What a minibinder needs to hold HypA, one substitution at a time

The target is the hydrogenase maturation nickel metallochaperone HypA from an Eisenbacteria bacterium.

Target sequence: MDRSDNDAPRARGAPPPCPQPRRVLRTGTYLHTSCPLCRAEIVEGDWIHFRAIAPDGALGDLRLSARFNVFDQESTIALGAGDQVRDLACPRCGVSLLDAKLRCAQCGAAAVRIRVAAVRTELDLLLCSRYGCHWHDVPEEDRQRLVLEQGP

Starting minibinder: PPPRIWRFLFIVELENRIIVIRIDVDEDDFDEEAVYEILEDLRDVLEENPDLSDVIKEIIEDLKEFFSDFEDLFDEFLEEIQ

Computed backbone of the complex, before any changes:
């Protein structure tokens, strides 16, 4: 409620005043990331970790930047850009985080669901499971749970 | 081959709502016209939501860092909306 800087109220009748500061998830924002199922934290340092299963069944770790809109990826299994995985699972509980129905609108690969606490309200993010694809979005149910206005 | 569409997502939490701004960039078609289209869309958002001026400026600064070849176009827009 009380903001310590620039507390003076804005005058009415002039151009509409800017509203109060808001929380913005933007490039570089650190994502406190958890498994949406078991709630365990799946971020370590600057990396979000998944247990990955390659198409040939090899087990490994796939990690994505914990910084929003930073698209760094690394994998202990051999993946080239555009490759799909058989599974991406929570490294703590082992349950698949691939959505059964949702697909990346960019390339059609299965979406991965994670939970982030980088704004006051926790929300899920959808990520593309295809290695090298940078598609991400907010699930429709999270938008419907809150009053939303979308940009372009 | 790597995906050619880049998405920049901005999630703005206001007191009683969340605004999601999606900016999709086609790497193969990204030129000055694409930048003008993004800026025009942002101008439309600002005109409909004058209270988002600071947010739009933050978005432009983020885009400017990523698309440094077009810094002058973003700077021109920032001057226009001041």
């Amino acid at each position: 409620m009380d903001r310590s800087d620039n507390d003076a109220p804005r005058a009415r009748g002039a151009p509409p005043p800017c509203p109060q500061p808001r929380r913005v998830l933007r490039t570089g924002t650190y994502l406190h990331t958890s498994c949406p199922l078991c709630r365990a934290e799946i971020v370590e340092g600057d990396w979000i970790h998944f247990r990955a299963i390659a198409p040939d069944g090899a087990l490994g770790d796939l990690r994505l930047s914990a910084r929003f809109n930073v698209f760094d990826q690394e994998s202990t299994i051999a993946l080239g850009a555009g490759d799909q995985v058989r599974d991406l699972a929570c490294p703590r509980c082992g349950v698949s985080l691939l959505d059964a129905k949702l697909r990346c609108a960019q390339c059609g690969a299965a979406a991965v669901r994670i939970r982030v606490a980088a704004v006051r309200t926790e929300l899920d993010l959808l990520l593309c499971s295809r290695y090298g694809c940078h598609w991400h979005d907010v699930p429709e149910e999270d938008r419907q749970r809150l009053v939303l206005e979308q940009g372009p | 081959p790597p995906p050619r569409i880049w998405r920049f997502l901005f999630i703005v939490e206001l007191e009683n709502r969340i605004i999601v701004i999606r900016i999709d960039v086609d790497e193969d078609d990204f030129d000055e016209e694409a930048v003008y289209e993004i800026l025009e869309d942002l101008r439309d958002v600002l005109e409909e939501n004058p209270d988002l001026s600071d947010v739009i400026k933050e978005i432009i600064e983020d885009l400017k860092e990523f698309f440094s070849d077009f810094e002058d176009l973003f700077d021109e827009f920032l001057e226009e909306i001041q």

All structures and effects described here are computed predictions from a structural model, plausible but not tested by experiment.

1. The first step makes three substitutions in the starting design, which serves as the first parent: Ile5 to Leu, Leu9 to Glu and Glu15 to Gln. The variant is predicted to bind far more weakly, so the parent stays. In the parent, Leu9, on the first strand, rests against the target's Phe68, His136 and Asp137. Ile5 and Glu15 each make a backbone hydrogen bond, to the target's Gln106 and Arg120. The model finds no reliable placement for the variant, so its contacts can't be compared. Glu9 would bring a negative charge close to Asp137, a likely poor match.

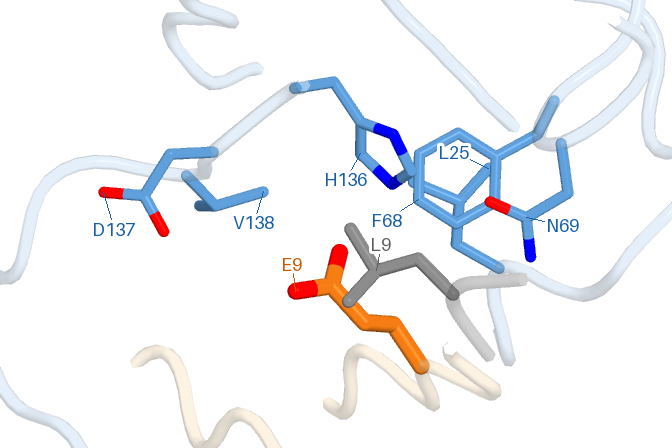
The binder's Leu9 (gray) and its replacement Glu9 (orange), with the target's Leu25, Phe68, Asn69, His136, Asp137 and Val138 in blue. In every panel, a dashed line is a polar contact in that particular model; only those that persist from model to model count as bonds in the text.

2. Next come Ile11 to Gln, Leu14 to Trp and Asp62 to Ser. The predicted effect is strongly negative, and the parent is kept. Ile11 sits mid-strand against the target's Leu25, Leu123 and Val138, while Leu14 touches the target's Arg22. On the second helix, Asp62's side chain hydrogen-bonds to the backbone of Thr27. The variant's position is too uncertain to read. Polar Gln is probably a poor replacement for Ile among those greasy neighbors, though the three changes can't be separated.

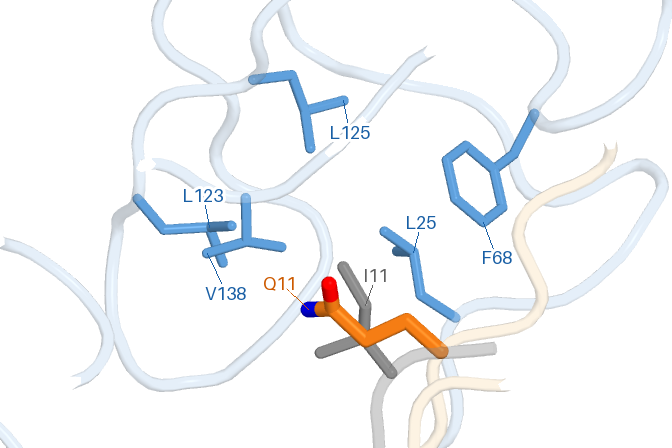
Ile11 and Gln11, the variant laid onto the parent's pose, near the target's Leu25, Phe68, Leu123, Leu125 and Val138.

3. This step combines Pro2 to Leu, Phe8 to Leu, Leu14 to Met and Glu79 to Lys. The modelled interaction gets stronger, and all four substitutions carry forward into the new parent. Pro2, in the loop before the first strand, met only the target's Ala81; Leu2 also reaches Gly82, Gly132 and Cys133. Leu8 keeps Phe8's contact with Asn69 and adds Phe71. Met14 makes only glancing contact, and residue 79 has no steady contact either way. The wider reach of Leu2 may help, but nothing here isolates it.

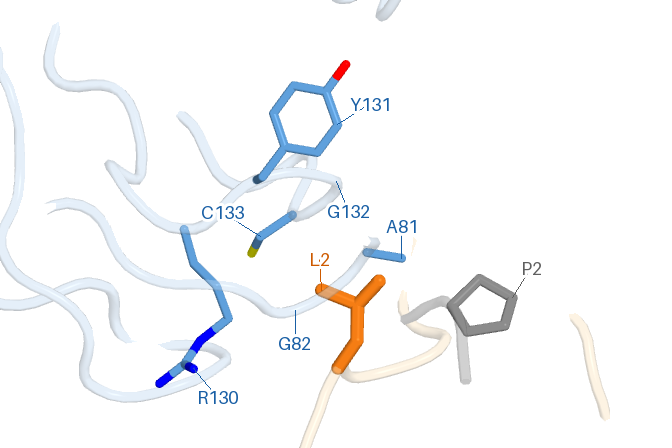
Pro2 and Leu2, the old binder laid onto the new pose, near the target's Ala81, Gly82, Arg130, Tyr131, Gly132 and Cys133.

4. Four substitutions are made together: Leu2 to Tyr, Ile5 to Leu, Leu9 to Val and Asp26 to Ser. This variant is predicted to bind much more weakly and is dropped. The parent's Leu2 covers the Ala81 and Cys133 region, Ile5 lies against Gln106, and Leu9 sits by Phe68, His136 and Asp137. Asp26, on the second strand, only grazes Gln150. With no dependable pose, the new contacts are unknown. Val9 is smaller than Leu, so it may leave space unfilled beside Phe68.

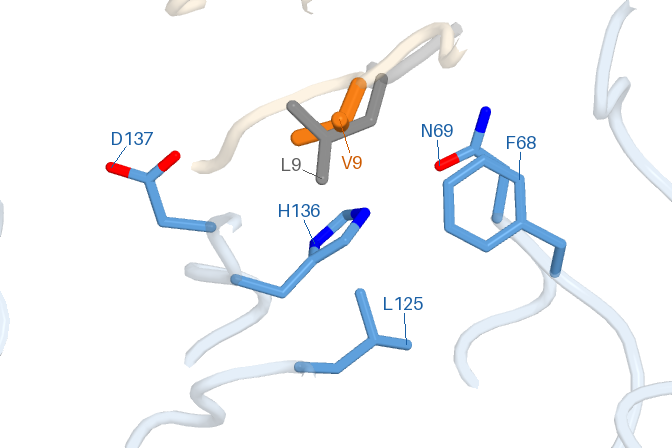
Leu9 and Val9 beside the target's Phe68, Asn69, Leu125, His136 and Asp137.

5. Here Trp6 becomes Arg, Glu15 becomes Pro and Ile18 becomes Leu. The predicted effect is positive, and the three substitutions join the parent. Arg6 still lies against the target's Phe71 and His134, as Trp6 did. Pro15, in the turn between strands, gains a light touch on Gln20. Leu18 still meets Arg143 but loses a backbone-to-backbone hydrogen bond with Gln144. Elsewhere, Leu8 gives up Phe71 and Glu13 gives up its packing against Thr121. These contacts don't explain the gain.

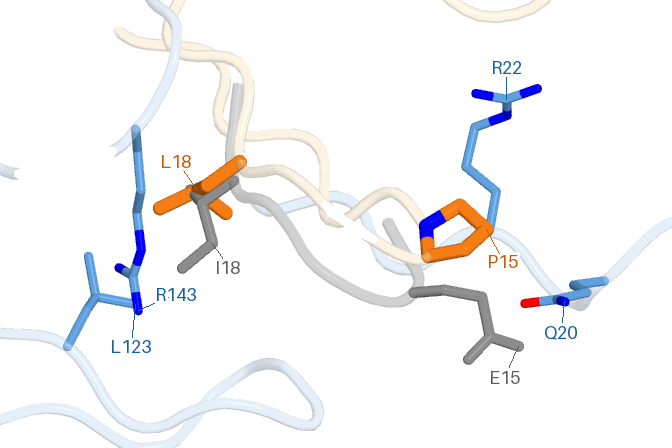
Ile18 to Leu and Glu15 to Pro, with the target's Gln20, Arg22, Leu123 and Arg143.

6. The substitutions are Ile11 to Trp and Asp29 to Met. The modelled interaction becomes far weaker, leaving the parent unchanged. Ile11 pairs backbone to backbone with the target's Leu25 and nestles against Leu25, Phe68 and Val138; Asp29, in a loop, brushes Gln150 and Pro152. The model can't place the variant with confidence. Trp is much larger than Ile and may simply not fit there, although Met29 could contribute.

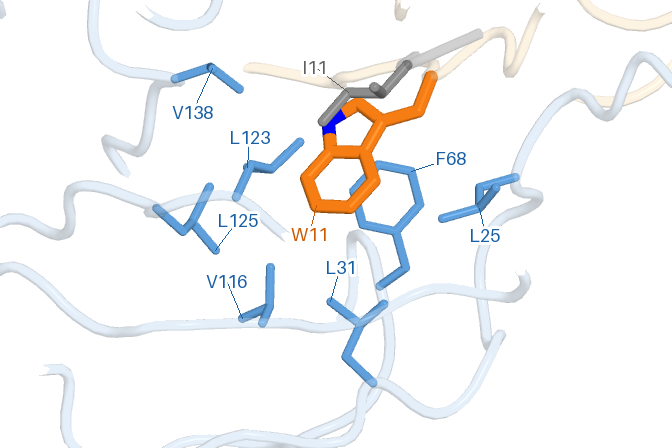
Ile11 and Trp11 near the target's Leu25, Leu31, Phe68, Val116, Leu123, Leu125 and Val138.

7. A single substitution, Arg7 to Asn, is tested on the first strand. It is predicted to bind more weakly, so Arg7 remains. Arg7 forms a salt bridge with the target's Asp137, touches Trp135 and His136, and shares backbone hydrogen bonds with His134 and His136. Asn7 keeps the Trp135 contact and the backbone bond to His136, and its side chain gains a hydrogen bond to Gln106. It has no charge to offer Asp137, which is the likely cost in this parent.

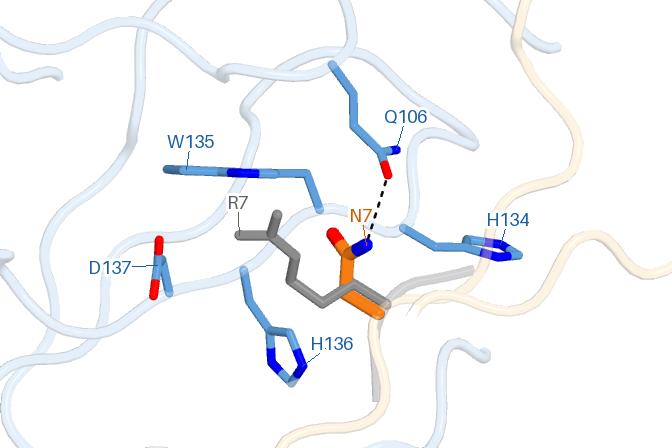
Arg7 and Asn7 with the target's Gln106, His134, Trp135, His136 and Asp137.

8. Two Phe residues change: Phe10 to Tyr and Phe70 to Tyr. The variant is predicted to bind more tightly, and both substitutions are kept. Residue 10, on the first strand, lies against the target's Arg26 before and after. Residue 70, in a loop, has no steady contact with the target in either design. Tyr10 preserves the aromatic ring over Arg26, but the listed contacts don't account for the improvement.

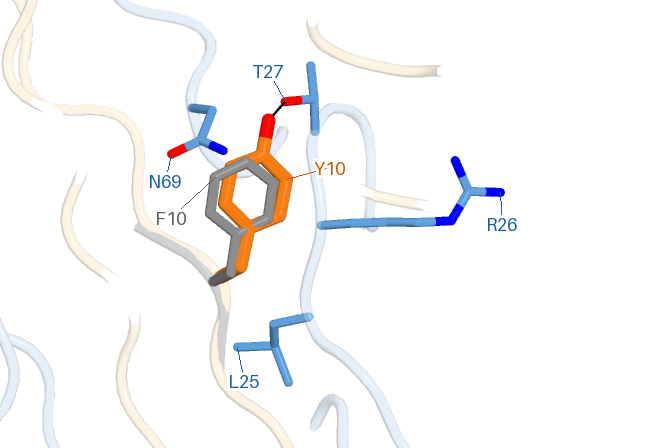
Phe10 and Tyr10 near the target's Leu25, Arg26, Thr27 and Asn69.

9. This step makes Pro1 to His, Asp44 to Lys and Asp51 to Gly. The predicted effect is negative, and the parent stands. Pro1 and Asp44 have no steady target contact, and neither do their replacements. Asp51, in the loop before the second helix, makes both a backbone hydrogen bond and a salt bridge to the target's Arg22; Gly51 makes neither. Arg6 and Arg7 also lose contacts with His134 and His136. Losing the charge opposite Arg22 is a plausible cause, though not an isolated one.

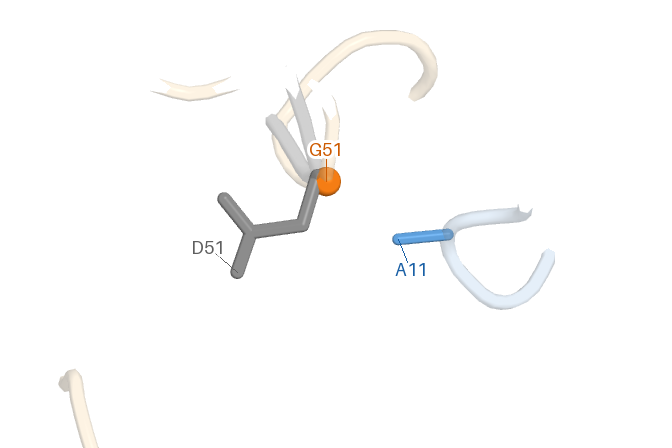
Asp51 and Gly51, the old binder laid onto the new pose, with the target's Ala11.

10. Glu13 to Leu is made alone, near the end of the first strand. The modelled interaction gets stronger, and Leu13 enters the parent. Glu13's side chain hydrogen-bonds to Thr121 and to the backbone of Arg120 and Thr121. Leu13 forfeits those bonds, yet keeps the backbone pairing with the target's Arg23, lies against Arg23 and Thr121, and gains Gln150. Burying a charged Glu here may cost more than its hydrogen bonds repay.

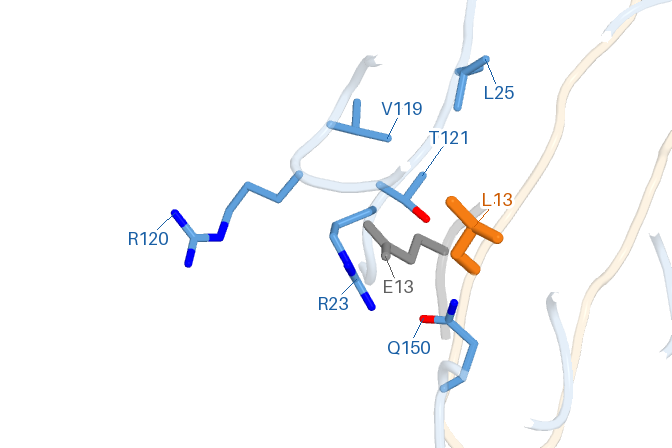
Glu13 and Leu13 with the target's Arg23, Leu25, Val119, Arg120, Thr121 and Gln150.

11. Three positions change: Leu9 to Trp, Tyr10 to Ser and Val20 to Asp. The variant is predicted to bind far more weakly and is set aside. Leu9 still sits by Phe68, His136 and Asp137, with a backbone hydrogen bond to Asn69. Tyr10 rests on Arg26 and hydrogen-bonds to Thr27, and Val20, on the second strand, meets Arg143. No trustworthy pose emerges. Small Ser10 lacks the ring that covers Arg26, one possible reason among three changes.

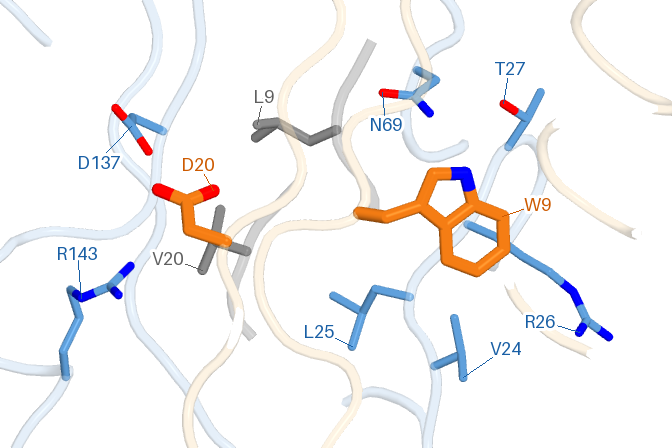
Leu9 to Trp and Val20 to Asp, the variant laid onto the parent's pose, near the target's Val24, Leu25, Arg26, Thr27, Asn69, Asp137 and Arg143.

12. Neighboring residues both become Leu: Tyr10 to Leu and Ile11 to Leu. The predicted effect is strongly negative, so Tyr10 and Ile11 stay. Tyr10 contacts Arg26 and Thr27, while Ile11 pairs with Leu25 and fits against Phe68 and Val138. The variant can't be placed reliably. Leu10 has neither an aromatic ring for Arg26 nor a hydroxyl for Thr27, which may matter, but Leu11 is changed at the same time.

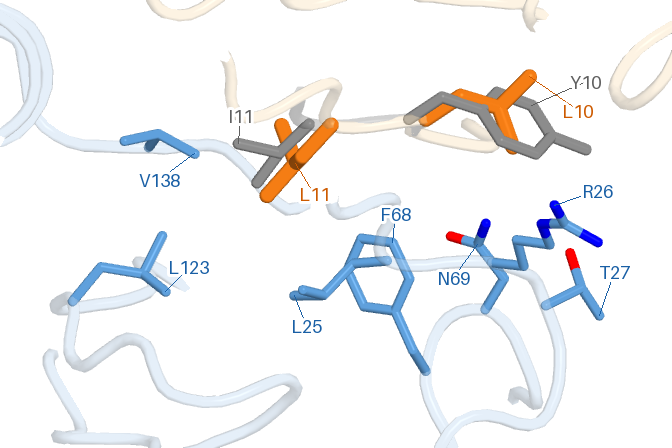
Ile11 to Leu and Tyr10 to Leu near the target's Leu25, Arg26, Thr27, Phe68, Asn69, Leu123 and Val138.

13. Arg7 to Asn returns, now with Ile19 to Val and Asp62 to Glu. The combination is predicted to bind more tightly, and all three substitutions carry forward. Asn7 gives up Arg7's salt bridge with Asp137 but hydrogen-bonds through its side chain to Gln106 and to the backbone of Trp135. Residue 19 has no steady contact. Glu62 keeps the hydrogen bond to Thr27 and lies closer against it. The binder's Arg22 gains a side-chain bond to the backbone of His136 and no longer sits near like-charged Arg143, a relief that may help offset the lost salt bridge.

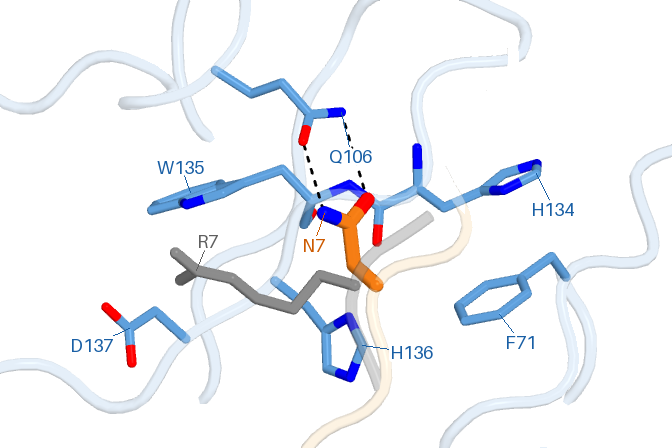
Arg7 and Asn7 with the target's Phe71, Gln106, His134, Trp135, His136 and Asp137.

14. Arg22 to Gln is a lone substitution on the second strand. It is predicted to bind more weakly, so Arg22 is retained. Arg22 has a salt bridge with the target's Asp137 and a side-chain hydrogen bond to the backbone of His136; Gln22 holds neither. Asn7 shifts its bonds from Gln106 toward His136, and Ile5 loses its backbone bond to His134. Uncharged Gln can't form the salt bridge, which probably explains much of the loss.

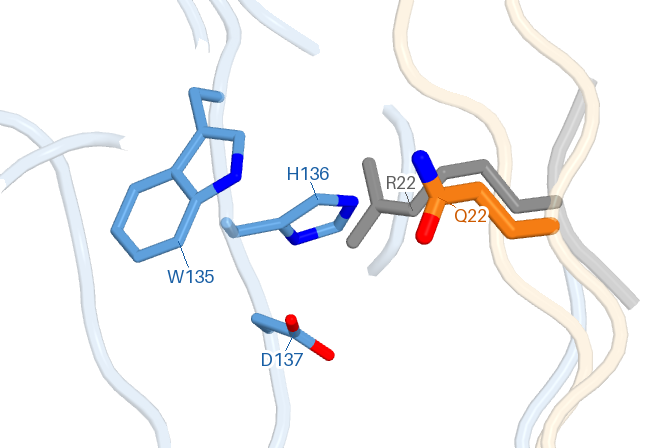
Arg22 and Gln22 with the target's Trp135, His136 and Asp137.

15. The pair here is Arg22 to Glu and Glu58 to Leu. The modelled interaction becomes much weaker, and the parent is unchanged. Arg22 pairs with Asp137, and Glu58, on the second helix, forms a salt bridge with the target's Arg26. The variant's pose is unclear. Each substitution removes a charge that complements the target, and Glu22 would even face Asp137 with a like charge.

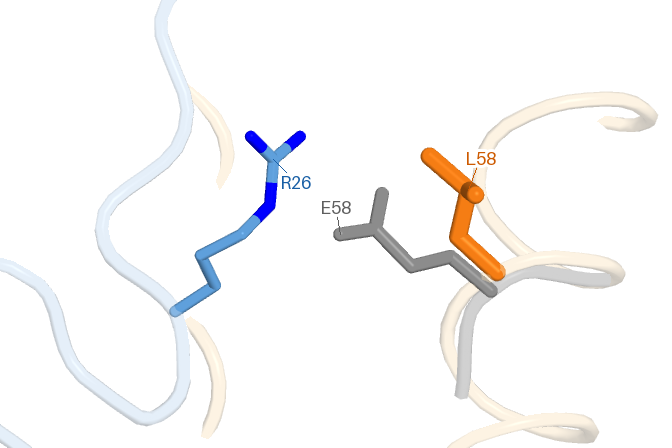
Glu58 and Leu58, the variant laid onto the parent's pose, near the target's Arg26.

16. Four substitutions arrive together: Ile11 to Leu, Val12 to Thr, Leu13 to Met and Arg22 to Lys. The predicted effect is strongly negative, and none is kept. The binder shifts on the target. Leu11 retains Ile11's contacts, and Thr12 gains a side-chain bond to the backbone of Arg23. Met13, however, loses the backbone pairing with Arg23 and the contact with Leu146. Lys22 keeps the salt bridge with Asp137 but loses His136 and lies near Arg145, where like charges may repel. No single culprit can be named.

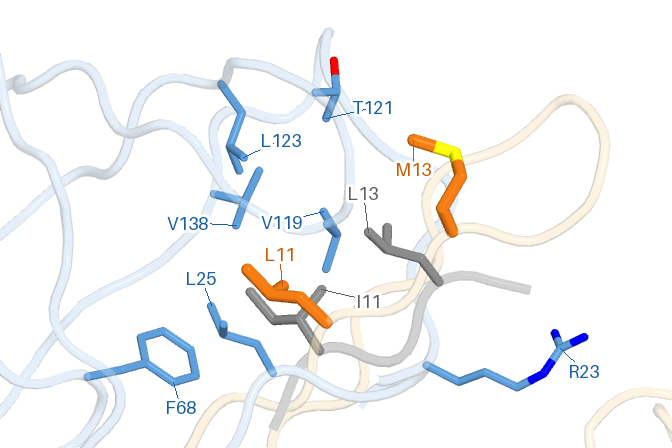
Ile11 to Leu and Leu13 to Met near the target's Arg23, Leu25, Phe68, Val119, Thr121, Leu123 and Val138.

17. Leu13 goes back to Glu, together with Glu65 to Gly. This variant is predicted to bind far more weakly, so Leu13 and Glu65 remain. Glu13 recovers its side-chain bonds to the backbone of Arg120 and Thr121 but loses Leu146. Residue 65, on the second helix, has no steady contact either way. The whole binder moves, and Arg6 and Leu8 lose Phe71 while Asn7 loses Trp135. A buried charge at 13 may again be costly, though Gly65 clouds the comparison.

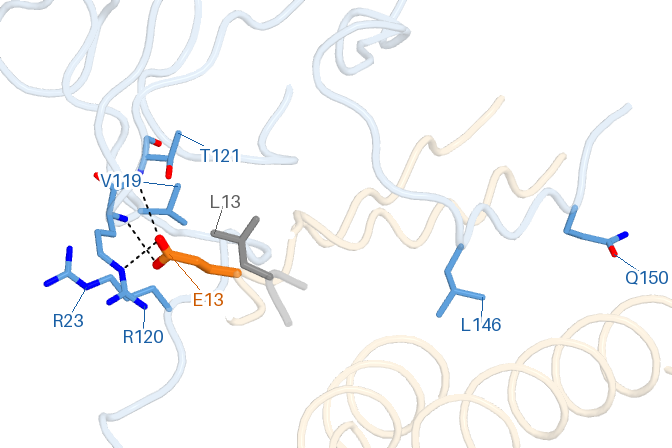
Leu13 and Glu13 with the target's Arg23, Val119, Arg120, Thr121, Leu146 and Gln150.

18. The substitutions are Asn16 to Asp, Arg22 to Ser and Asp54 to Gln. The modelled interaction gets weaker, and the parent holds. Asn16, in the turn, pairs through its backbone with Gly151 and rests against Pro152; Asp16 does neither. Ser22 loses Asp137 and His136, though its backbone now pairs with Leu146 and Leu148. On the second helix, Asp54's salt bridge with the target's Arg22 fades to a light touch from Gln54. Two lost salt bridges are a reasonable explanation.

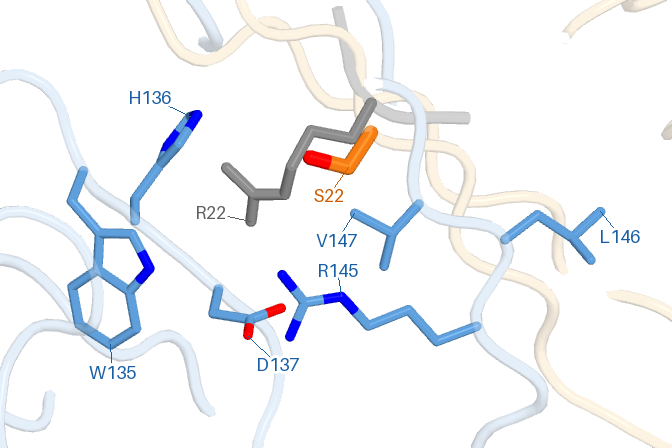
Arg22 and Ser22 with the target's Trp135, His136, Asp137, Arg145, Leu146 and Val147.

19. This step makes Asn7 to Arg, Pro15 to His and Glu58 to Trp. The variant is predicted to bind far more weakly, and the parent is kept. Asn7 bonds to Gln106 and the backbone of Trp135, Pro15 skims Gln150 and Gly151, and Glu58 pairs with Arg26. No dependable pose is available for the variant. Trp58 carries no charge to answer Arg26, a likely handicap, but the three changes remain entangled.

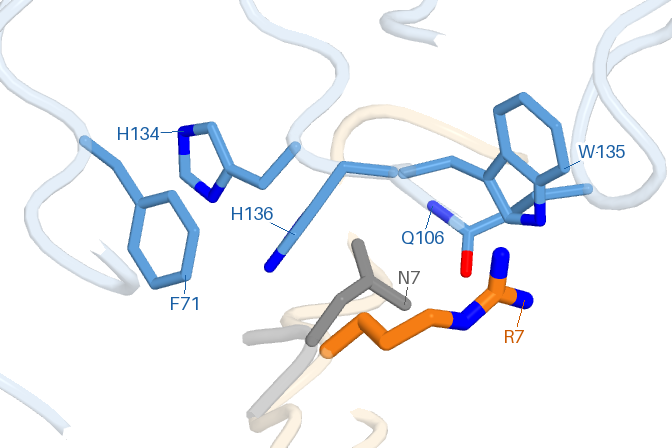
Asn7 and Arg7, the variant laid onto the parent's pose, near the target's Phe71, Gln106, His134, Trp135 and His136.

The best design overall is the one from step 13, predicted to bind far more tightly than the starting design.

Final design: PLPRIRNLLYIVLMPNRLVVIRIDVDEDDFDEEAVYEILEDLRDVLEENPDLSDVIKEIIEELKEFFSDYEDLFDEFLKEIQ

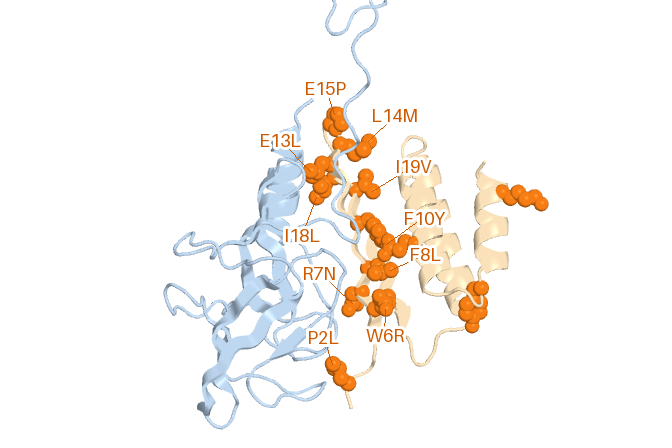
The whole final complex, with the target in pale blue, the binder in pale orange and the side chains that differ from the start as orange spheres.

What does this target want from a binder? The predictions favor a first strand that carries much of the interface. Position 9 favors Leu beside Phe68 and His136: Glu, Val and Trp all appear in much weaker variants, always with other changes. Position 11 favors Ile against Leu25, Phe68 and Val138, with the same caveat for Gln, Trp and Leu. Position 10 favors an aromatic residue over Arg26, and position 13 favors Leu over Glu, the one preference here backed by a single substitution. Leu at position 2 looks useful near Ala81 and Cys133, but is never tested alone.

Charge matters around the edges. Arg22 suits Asp137, and losing it to Gln alone weakens the prediction. Acidic residues at 51, 54 and 58 suit the target's Arg22 and Arg26, though their replacements were always tested in company. Position 7 depends on context: Asn is unfavorable alone in one parent, yet part of a favorable combination in a later one. The predictions advise against placing charge or excess bulk along the greasy strand, and against removing the charges that answer the target's own.